User: The target is an HTH hxlR-type domain-containing protein from Actinomycetes.

Target sequence: MSGTHTDVPSMLAFRLPVPIPAAEHEQCPVTEVLRRVGDKWSVLVLVQLGSRRHRFNELHRSIENISQRMLTRTLRILEQDGLIEREVFPTVPPSVEYGLTPLGRDLLVPLSALADWAVENHRHMAAARVRADRADSAGVARPPGPGDR

Starting minibinder sequence: SYSDIMQYYFDEAVEKIKNGEAEPDAALDIFINASSVYEMETDSEEEEDQILSLVDDLKAIAKYYKDNQ

Expert: All structures and outcomes here are computed rather than measured, reflecting how a prediction model rates each variant's interface.

User: With the starting binder as the reference, what does A34Q+E41D do?

Expert: A34Q+E41D scores below the reference. Binder Ala34 rests against target Pro94, whereas Gln34 only grazes Pro93 and Pro94. Binder Asp41 keeps the salt bridge that Glu41 makes with target Arg86. Elsewhere, binder Met40 gains target Tyr98, but binder Tyr9 loses Val92 and Pro94, and binder Asn33 loses Ser95. A looser fit along this target loop may be the cost, though neither mutation is isolated.

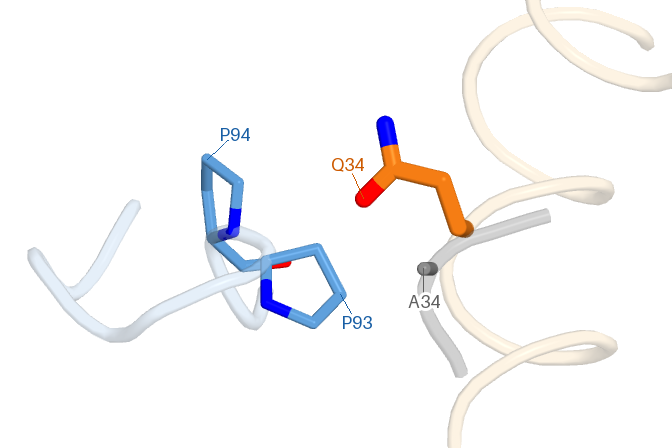
A34Q beside target Pro93 and Pro94, with the old side chain gray, the new one orange and target residues blue. Dashes in these pictures mark polar contacts in a single prediction; the text goes by what most predictions agree on, which may be fewer bonds.

User: What about N33H?

Expert: With N33H, the modelled interaction gets far weaker. Binder Asn33 lies against target Ser95 and hydrogen-bonds to the backbone of Val96. The histidine design has no reliable placement, so its contacts are unknown, but a ring may be unable to reproduce the small amide's bonding geometry.

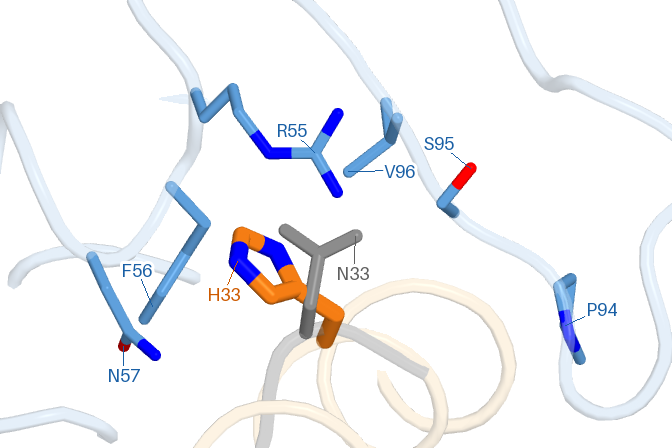
N33H near target Phe56, Asn57, Ser95 and Val96.

User: How does S35H+D49E fare?

Expert: S35H+D49E is computed to be highly unfavorable. In the reference, binder Ser35 hydrogen-bonds to target Gln68, and binder Asp49 forms a salt bridge with target Arg69. Both replacements are larger and could disturb these pairings, but the predicted pose is too uncertain to show which matters.

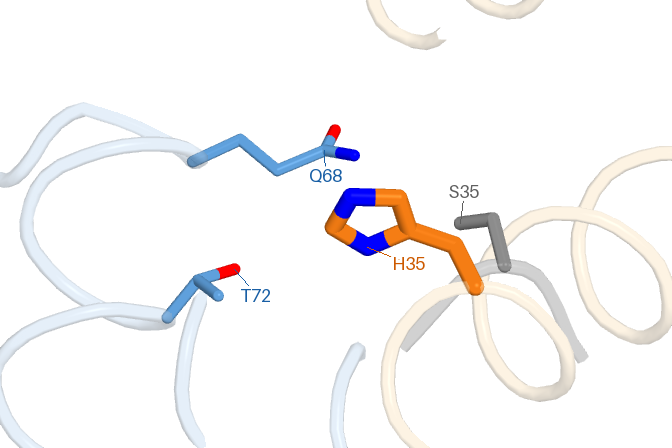
S35H with target Gln68 and Thr72.

User: And N33W?

Expert: N33W scores far below the reference, with no dependable binding arrangement. Tryptophan is probably too bulky for the spot where binder Asn33 meets the backbone of target Val96.

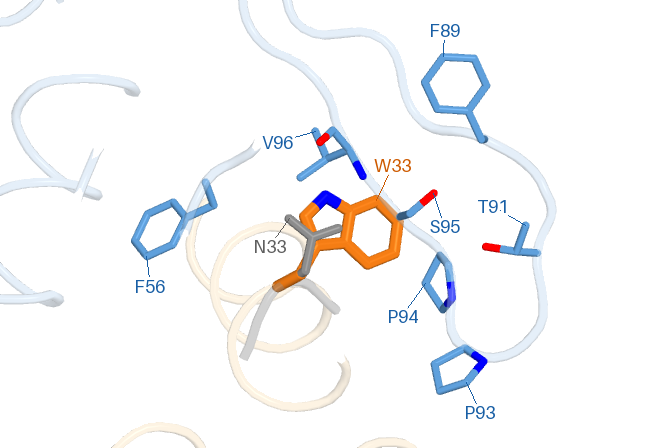
N33W laid onto the reference pose, near target Phe56, Pro94, Ser95 and Val96.

User: What happens with Y38P?

Expert: Y38P makes the modelled interaction much weaker, and the binder's position becomes uncertain. Binder Tyr38, in the second helix, leans on target Pro94. Proline removes that aromatic surface and lacks the backbone NH used in helical hydrogen bonding, so it may also distort the main binding helix.

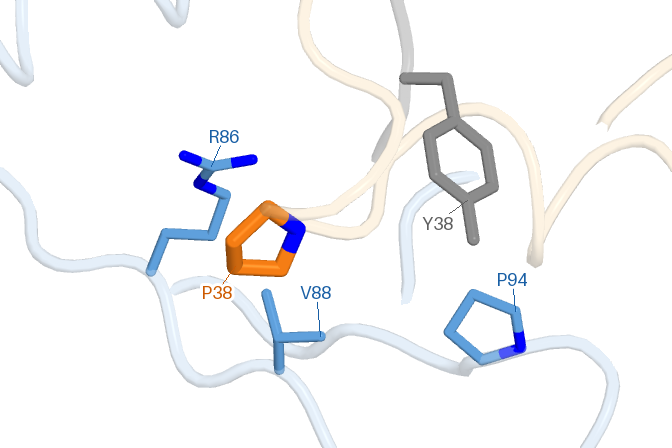
Y38P superimposed on the reference pose, with target Arg86, Val88 and Pro94.

User: How does Y9R+N33V compare?

Expert: Y9R+N33V scores far below the reference. Tyr9, in the binder's first helix, covers target Val92, Pro93 and Pro94. Arginine brings a charge to that nonpolar patch, while valine removes the hydrogen-bonding amide of binder Asn33. No trustworthy pose emerges, and this design alone cannot separate the effects.

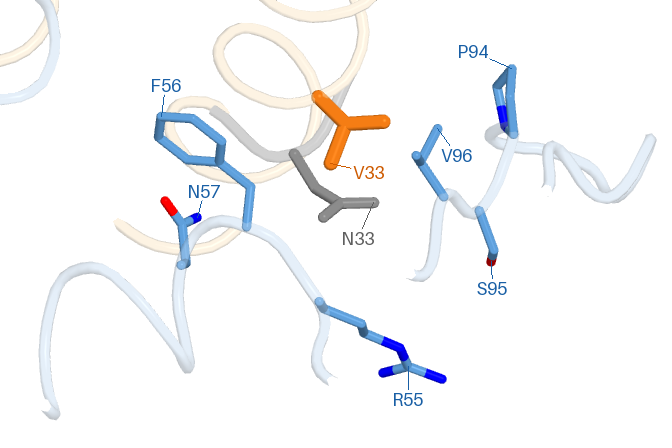
N33V among target Phe56, Asn57, Ser95 and Val96.

User: What does N33F+E39D give?

Expert: N33F+E39D is computed to be strongly unfavorable and leaves the pose unresolved. A phenylalanine side chain cannot replace the hydrogen bond from binder Asn33. Binder Glu39 hydrogen-bonds to target Gln68 and Thr72, which the shorter aspartate may struggle to reach. Either mutation could contribute.

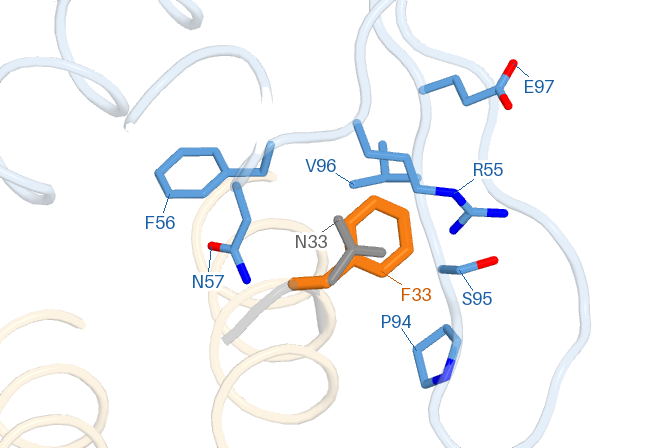
N33F laid onto the reference pose, near target Phe56, Ser95, Val96 and Glu97.

User: What about A34K?

Expert: The modelled interaction gets far weaker with A34K, and the binder cannot be placed reliably. Binder Ala34 sits directly against target Pro94. Together with the Gln34 design, this suggests little room for a long polar side chain.

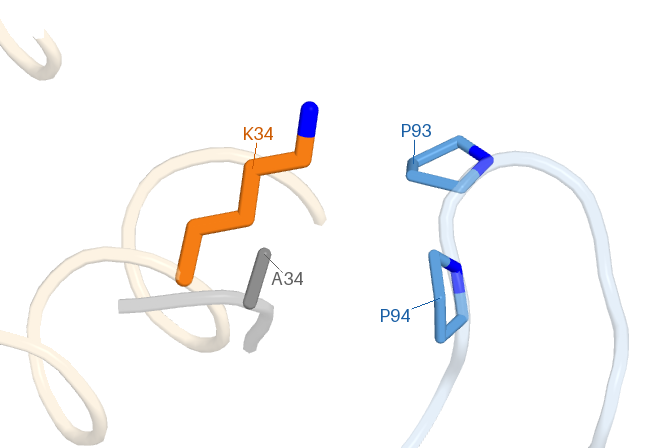
A34K next to target Pro93 and Pro94.

User: And I32S+D49N?

Expert: I32S+D49N scores about level with the reference, which stays unchanged. Binder Ile32 lies against target Phe56 and Asn57, while Ser32 only brushes Phe56 and Gln68. Binder Asn49 replaces the salt bridge to target Arg69 with a hydrogen bond, and binder Asn33 gains a bond to the backbone of target Phe56. That gain may offset the losses, or the lost contacts may matter little.

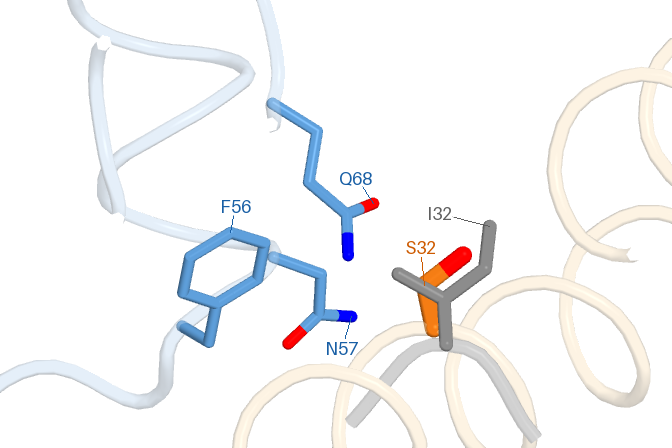
I32S with target Phe56, Asn57 and Gln68.

User: How does I32Y+S35N do?

Expert: I32Y+S35N is computed to be very unfavorable. Tyrosine may crowd target Phe56 and Asn57, where binder Ile32 fits, and asparagine may spoil the bond from binder Ser35 to target Gln68. Without a credible pose, both remain possibilities.

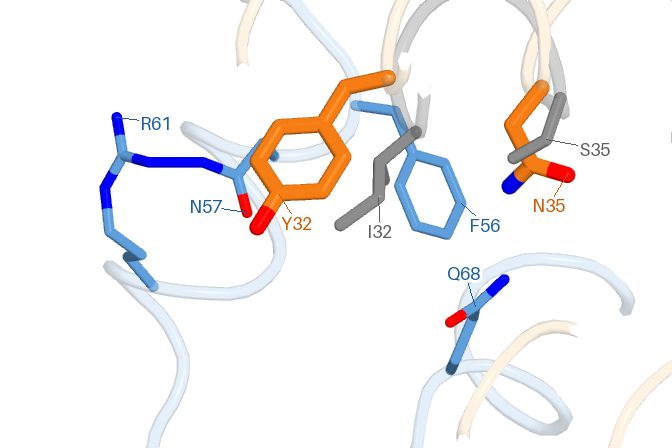
I32Y+S35N near target Phe56, Asn57, Arg61 and Gln68.

User: What is the result for I32S+N33Q?

Expert: I32S+N33Q scores below the reference. Binder Ser32 again makes only glancing contacts. Binder Gln33 touches target Asn57 and Ser95 and hydrogen-bonds to the backbone of Phe56 and Asn57 instead of Val96, while binder Met40 gains target Tyr98. Since I32S is tolerated alongside D49N, the longer amide is the likelier cause, though it is not tested alone.

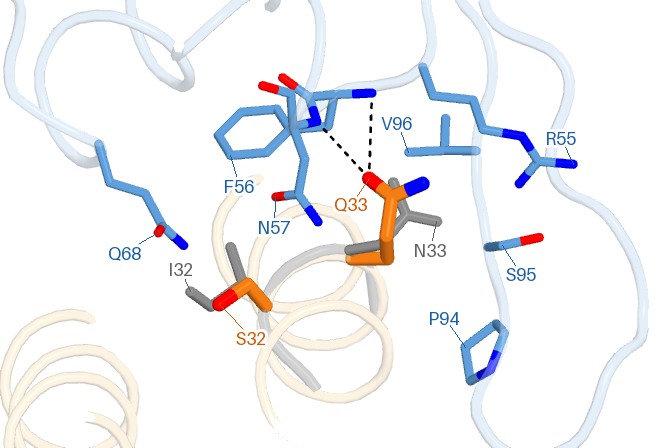
I32S+N33Q with target Phe56, Asn57, Gln68, Ser95 and Val96.

User: What does N33V do by itself?

Expert: N33V makes the modelled interaction far weaker, with no settled pose. Valine is close to asparagine in size, which points to the lost hydrogen bond to the target backbone, or to valine's branched shape, more than to bulk. This mutation could account for the Y9R+N33V result on its own.

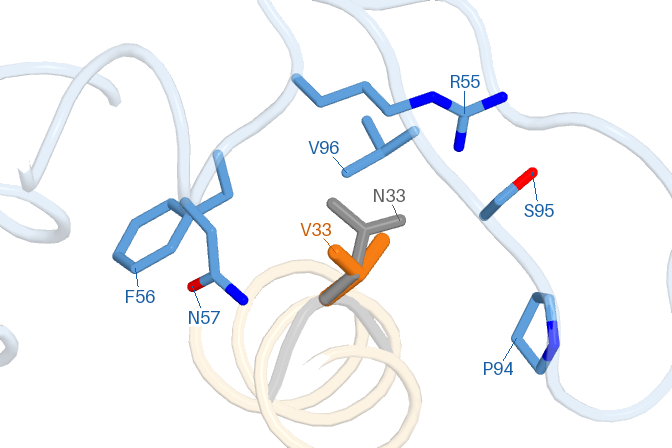
N33V superimposed on the reference pose, near target Phe56, Asn57, Ser95 and Val96.

User: And Y9Q?

Expert: Y9Q scores above the reference and takes its place. Binder Tyr9 spans target Val92, Pro93 and Pro94, whereas Gln9 touches only Pro93. The contacts do not explain the gain, but the aromatic ring appears dispensable.

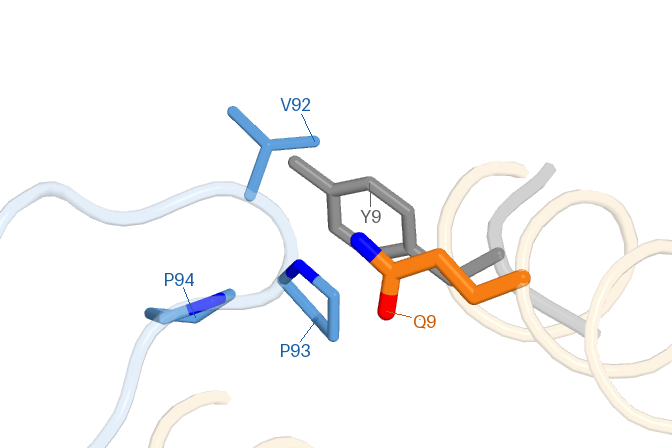
Y9Q beside target Val92, Pro93 and Pro94.

User: What happens when I30T+S36A is added?

Expert: I30T+S36A is computed to be favorable, and both mutations join Y9Q in the reference. The partners stay the same: binder Thr30 meets target Pro93, and binder Ala36 meets target Phe56. Alanine favors helices and may suit the aromatic ring better than serine's hydroxyl does, but the credit cannot be assigned to either mutation.

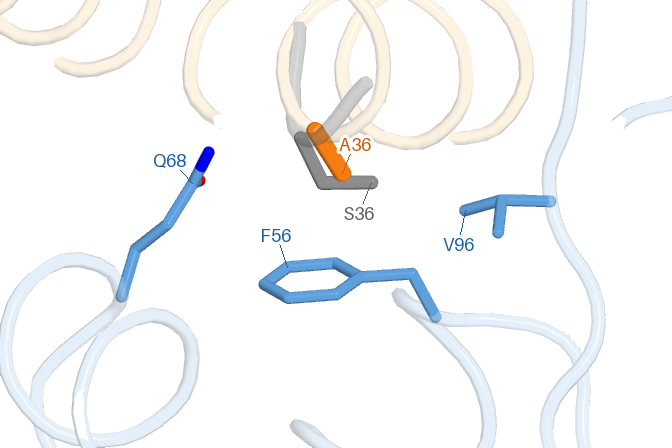
S36A with target Phe56, Gln68 and Val96.

User: How does N33I fare on this background?

Expert: N33I scores far below the reference and yields no reliable pose. In the current reference, binder Asn33 hydrogen-bonds to the backbone of target Phe56 and Asn57 and touches Ser95. Isoleucine's hydrocarbon side chain would probably leave those backbone groups without a partner.

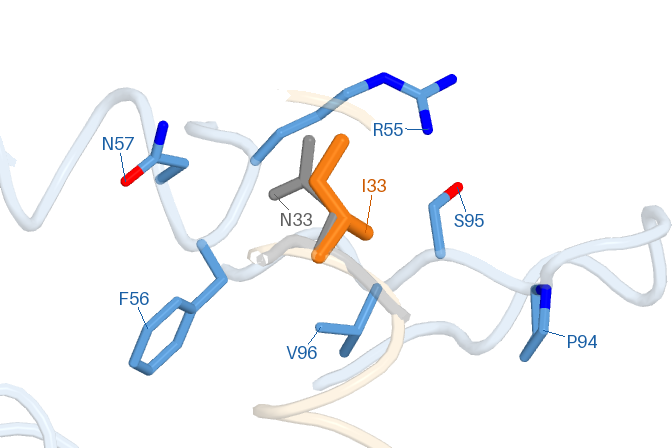
N33I laid onto the reference pose, near target Phe56, Asn57 and Ser95.

User: What about V37F+E39M?

Expert: With V37F+E39M, the modelled interaction gets stronger, and this design becomes the reference. Binder Phe37 keeps valine's contacts with target Val88, Pro94 and Val96 and also reaches Arg86. Binder Met39 trades glutamate's hydrogen bonds to target Gln68 and Thr72 for packing against both. The backbones of binder Met39 and Thr42 gain hydrogen bonds to target Arg76, while binder Asn33 loses touch with target Ser95. Fuller nonpolar coverage may explain the gain, from either mutation or both.

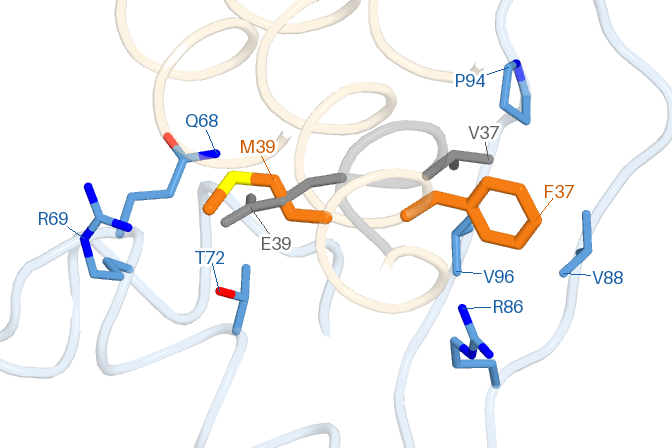
V37F+E39M with target Gln68, Thr72, Arg86, Val88, Pro94 and Val96.

User: How does M39W+E41Q compare?

Expert: M39W+E41Q is computed to be highly unfavorable. Binder Trp39 keeps methionine's partners, but binder Gln41 loses the salt bridge to target Arg86 and finds no lasting replacement. Binder Ala34, Phe37 and Met40 also lose target Pro94, Arg86 and Thr72, respectively. The missing charge, the larger ring or both may unsettle the helix against the target.

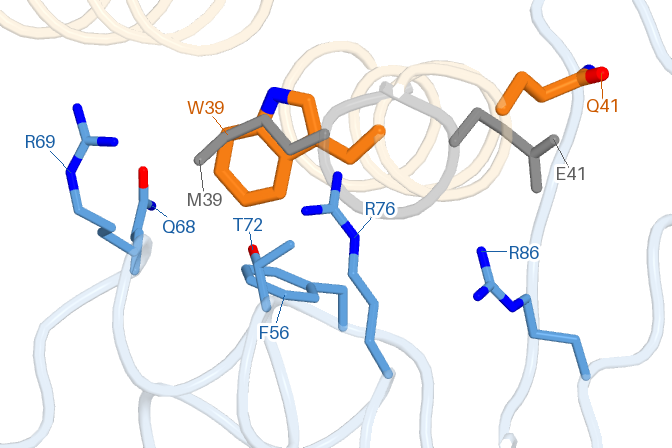
M39W+E41Q near target Gln68, Thr72, Arg76 and Arg86.

User: What does Y8K+N33E do?

Expert: Y8K+N33E scores below the reference. Binder position 8 makes no consistent target contact as either residue. Binder Glu33 keeps the bonds to the backbone of target Phe56 and Asn57 and adds contacts with both, and the backbone of binder Asp29 gains a bond to target Asn57. However, binder Gln9 loses target Pro93, and binder Ala34 and Tyr38 lose Pro94. The longer side chain may push the binder off that loop, although an indirect effect of Lys8 remains possible.

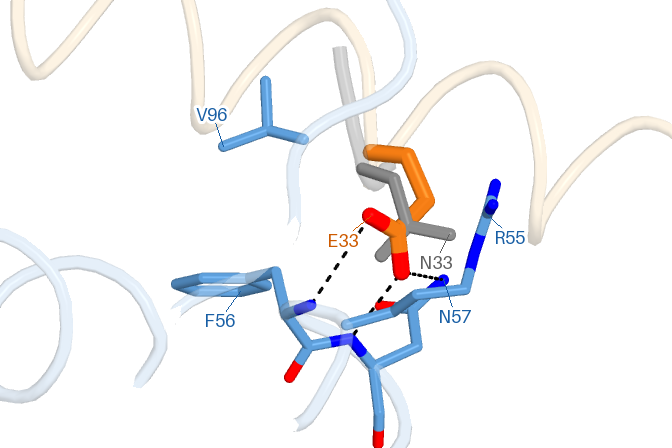
N33E with target Arg55, Phe56, Asn57 and Val96.

User: Which design is best overall?

Expert: The design carrying Y9Q+I30T+S36A+V37F+E39M scores far above the start, and its interface is predicted with confidence.

Final sequence: SYSDIMQYQFDEAVEKIKNGEAEPDAALDTFINASAFYMMETDSEEEEDQILSLVDDLKAIAKYYKDNQ

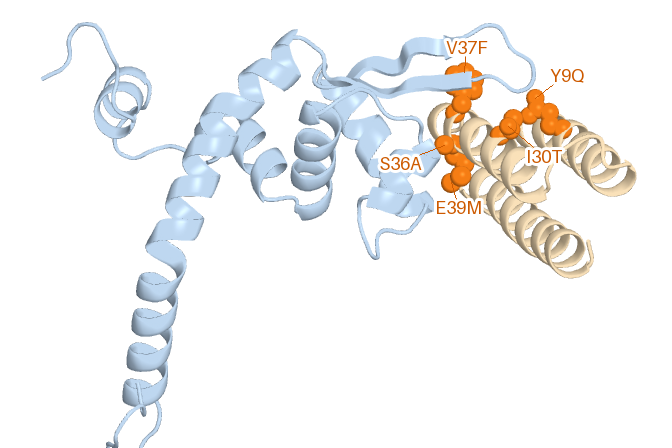
The whole final complex, with the target pale blue, the binder pale orange and side chains that differ from the start as orange spheres.

User: What does this target want from a binder?

Expert: The predictions favor an interface carried mainly by the binder's second helix, with Asn33 offering a short amide to the target backbone. Every design replacing it scores lower, and far lower with histidine, tryptophan, phenylalanine, valine or isoleucine.

They also favor small residues where the surfaces come close: binder Ala34 at target Pro94, Ala36 at target Phe56, and Ser35 bonding to target Gln68. Larger nonpolar side chains fit farther along, with binder Phe37 over target Val88, Pro94 and Val96, and binder Met39 and Met40 against the target helix around Thr72. At target Pro93, the binder's polar Gln9 and Thr30 suffice.

Acidic residues match the target's arginines: binder Asp29 pairs with target Arg61, Glu41 with target Arg86, and Glu48 with target Arg69 and Arg73. The charge of binder Asp49 and the bulk of Ile32 seem less important.

The predictions argue against long side chains at binder position 34 and proline at 38. Enlarging position 35, placing tryptophan at 39 and neutralizing 41 also look risky, though that evidence comes only from paired mutations.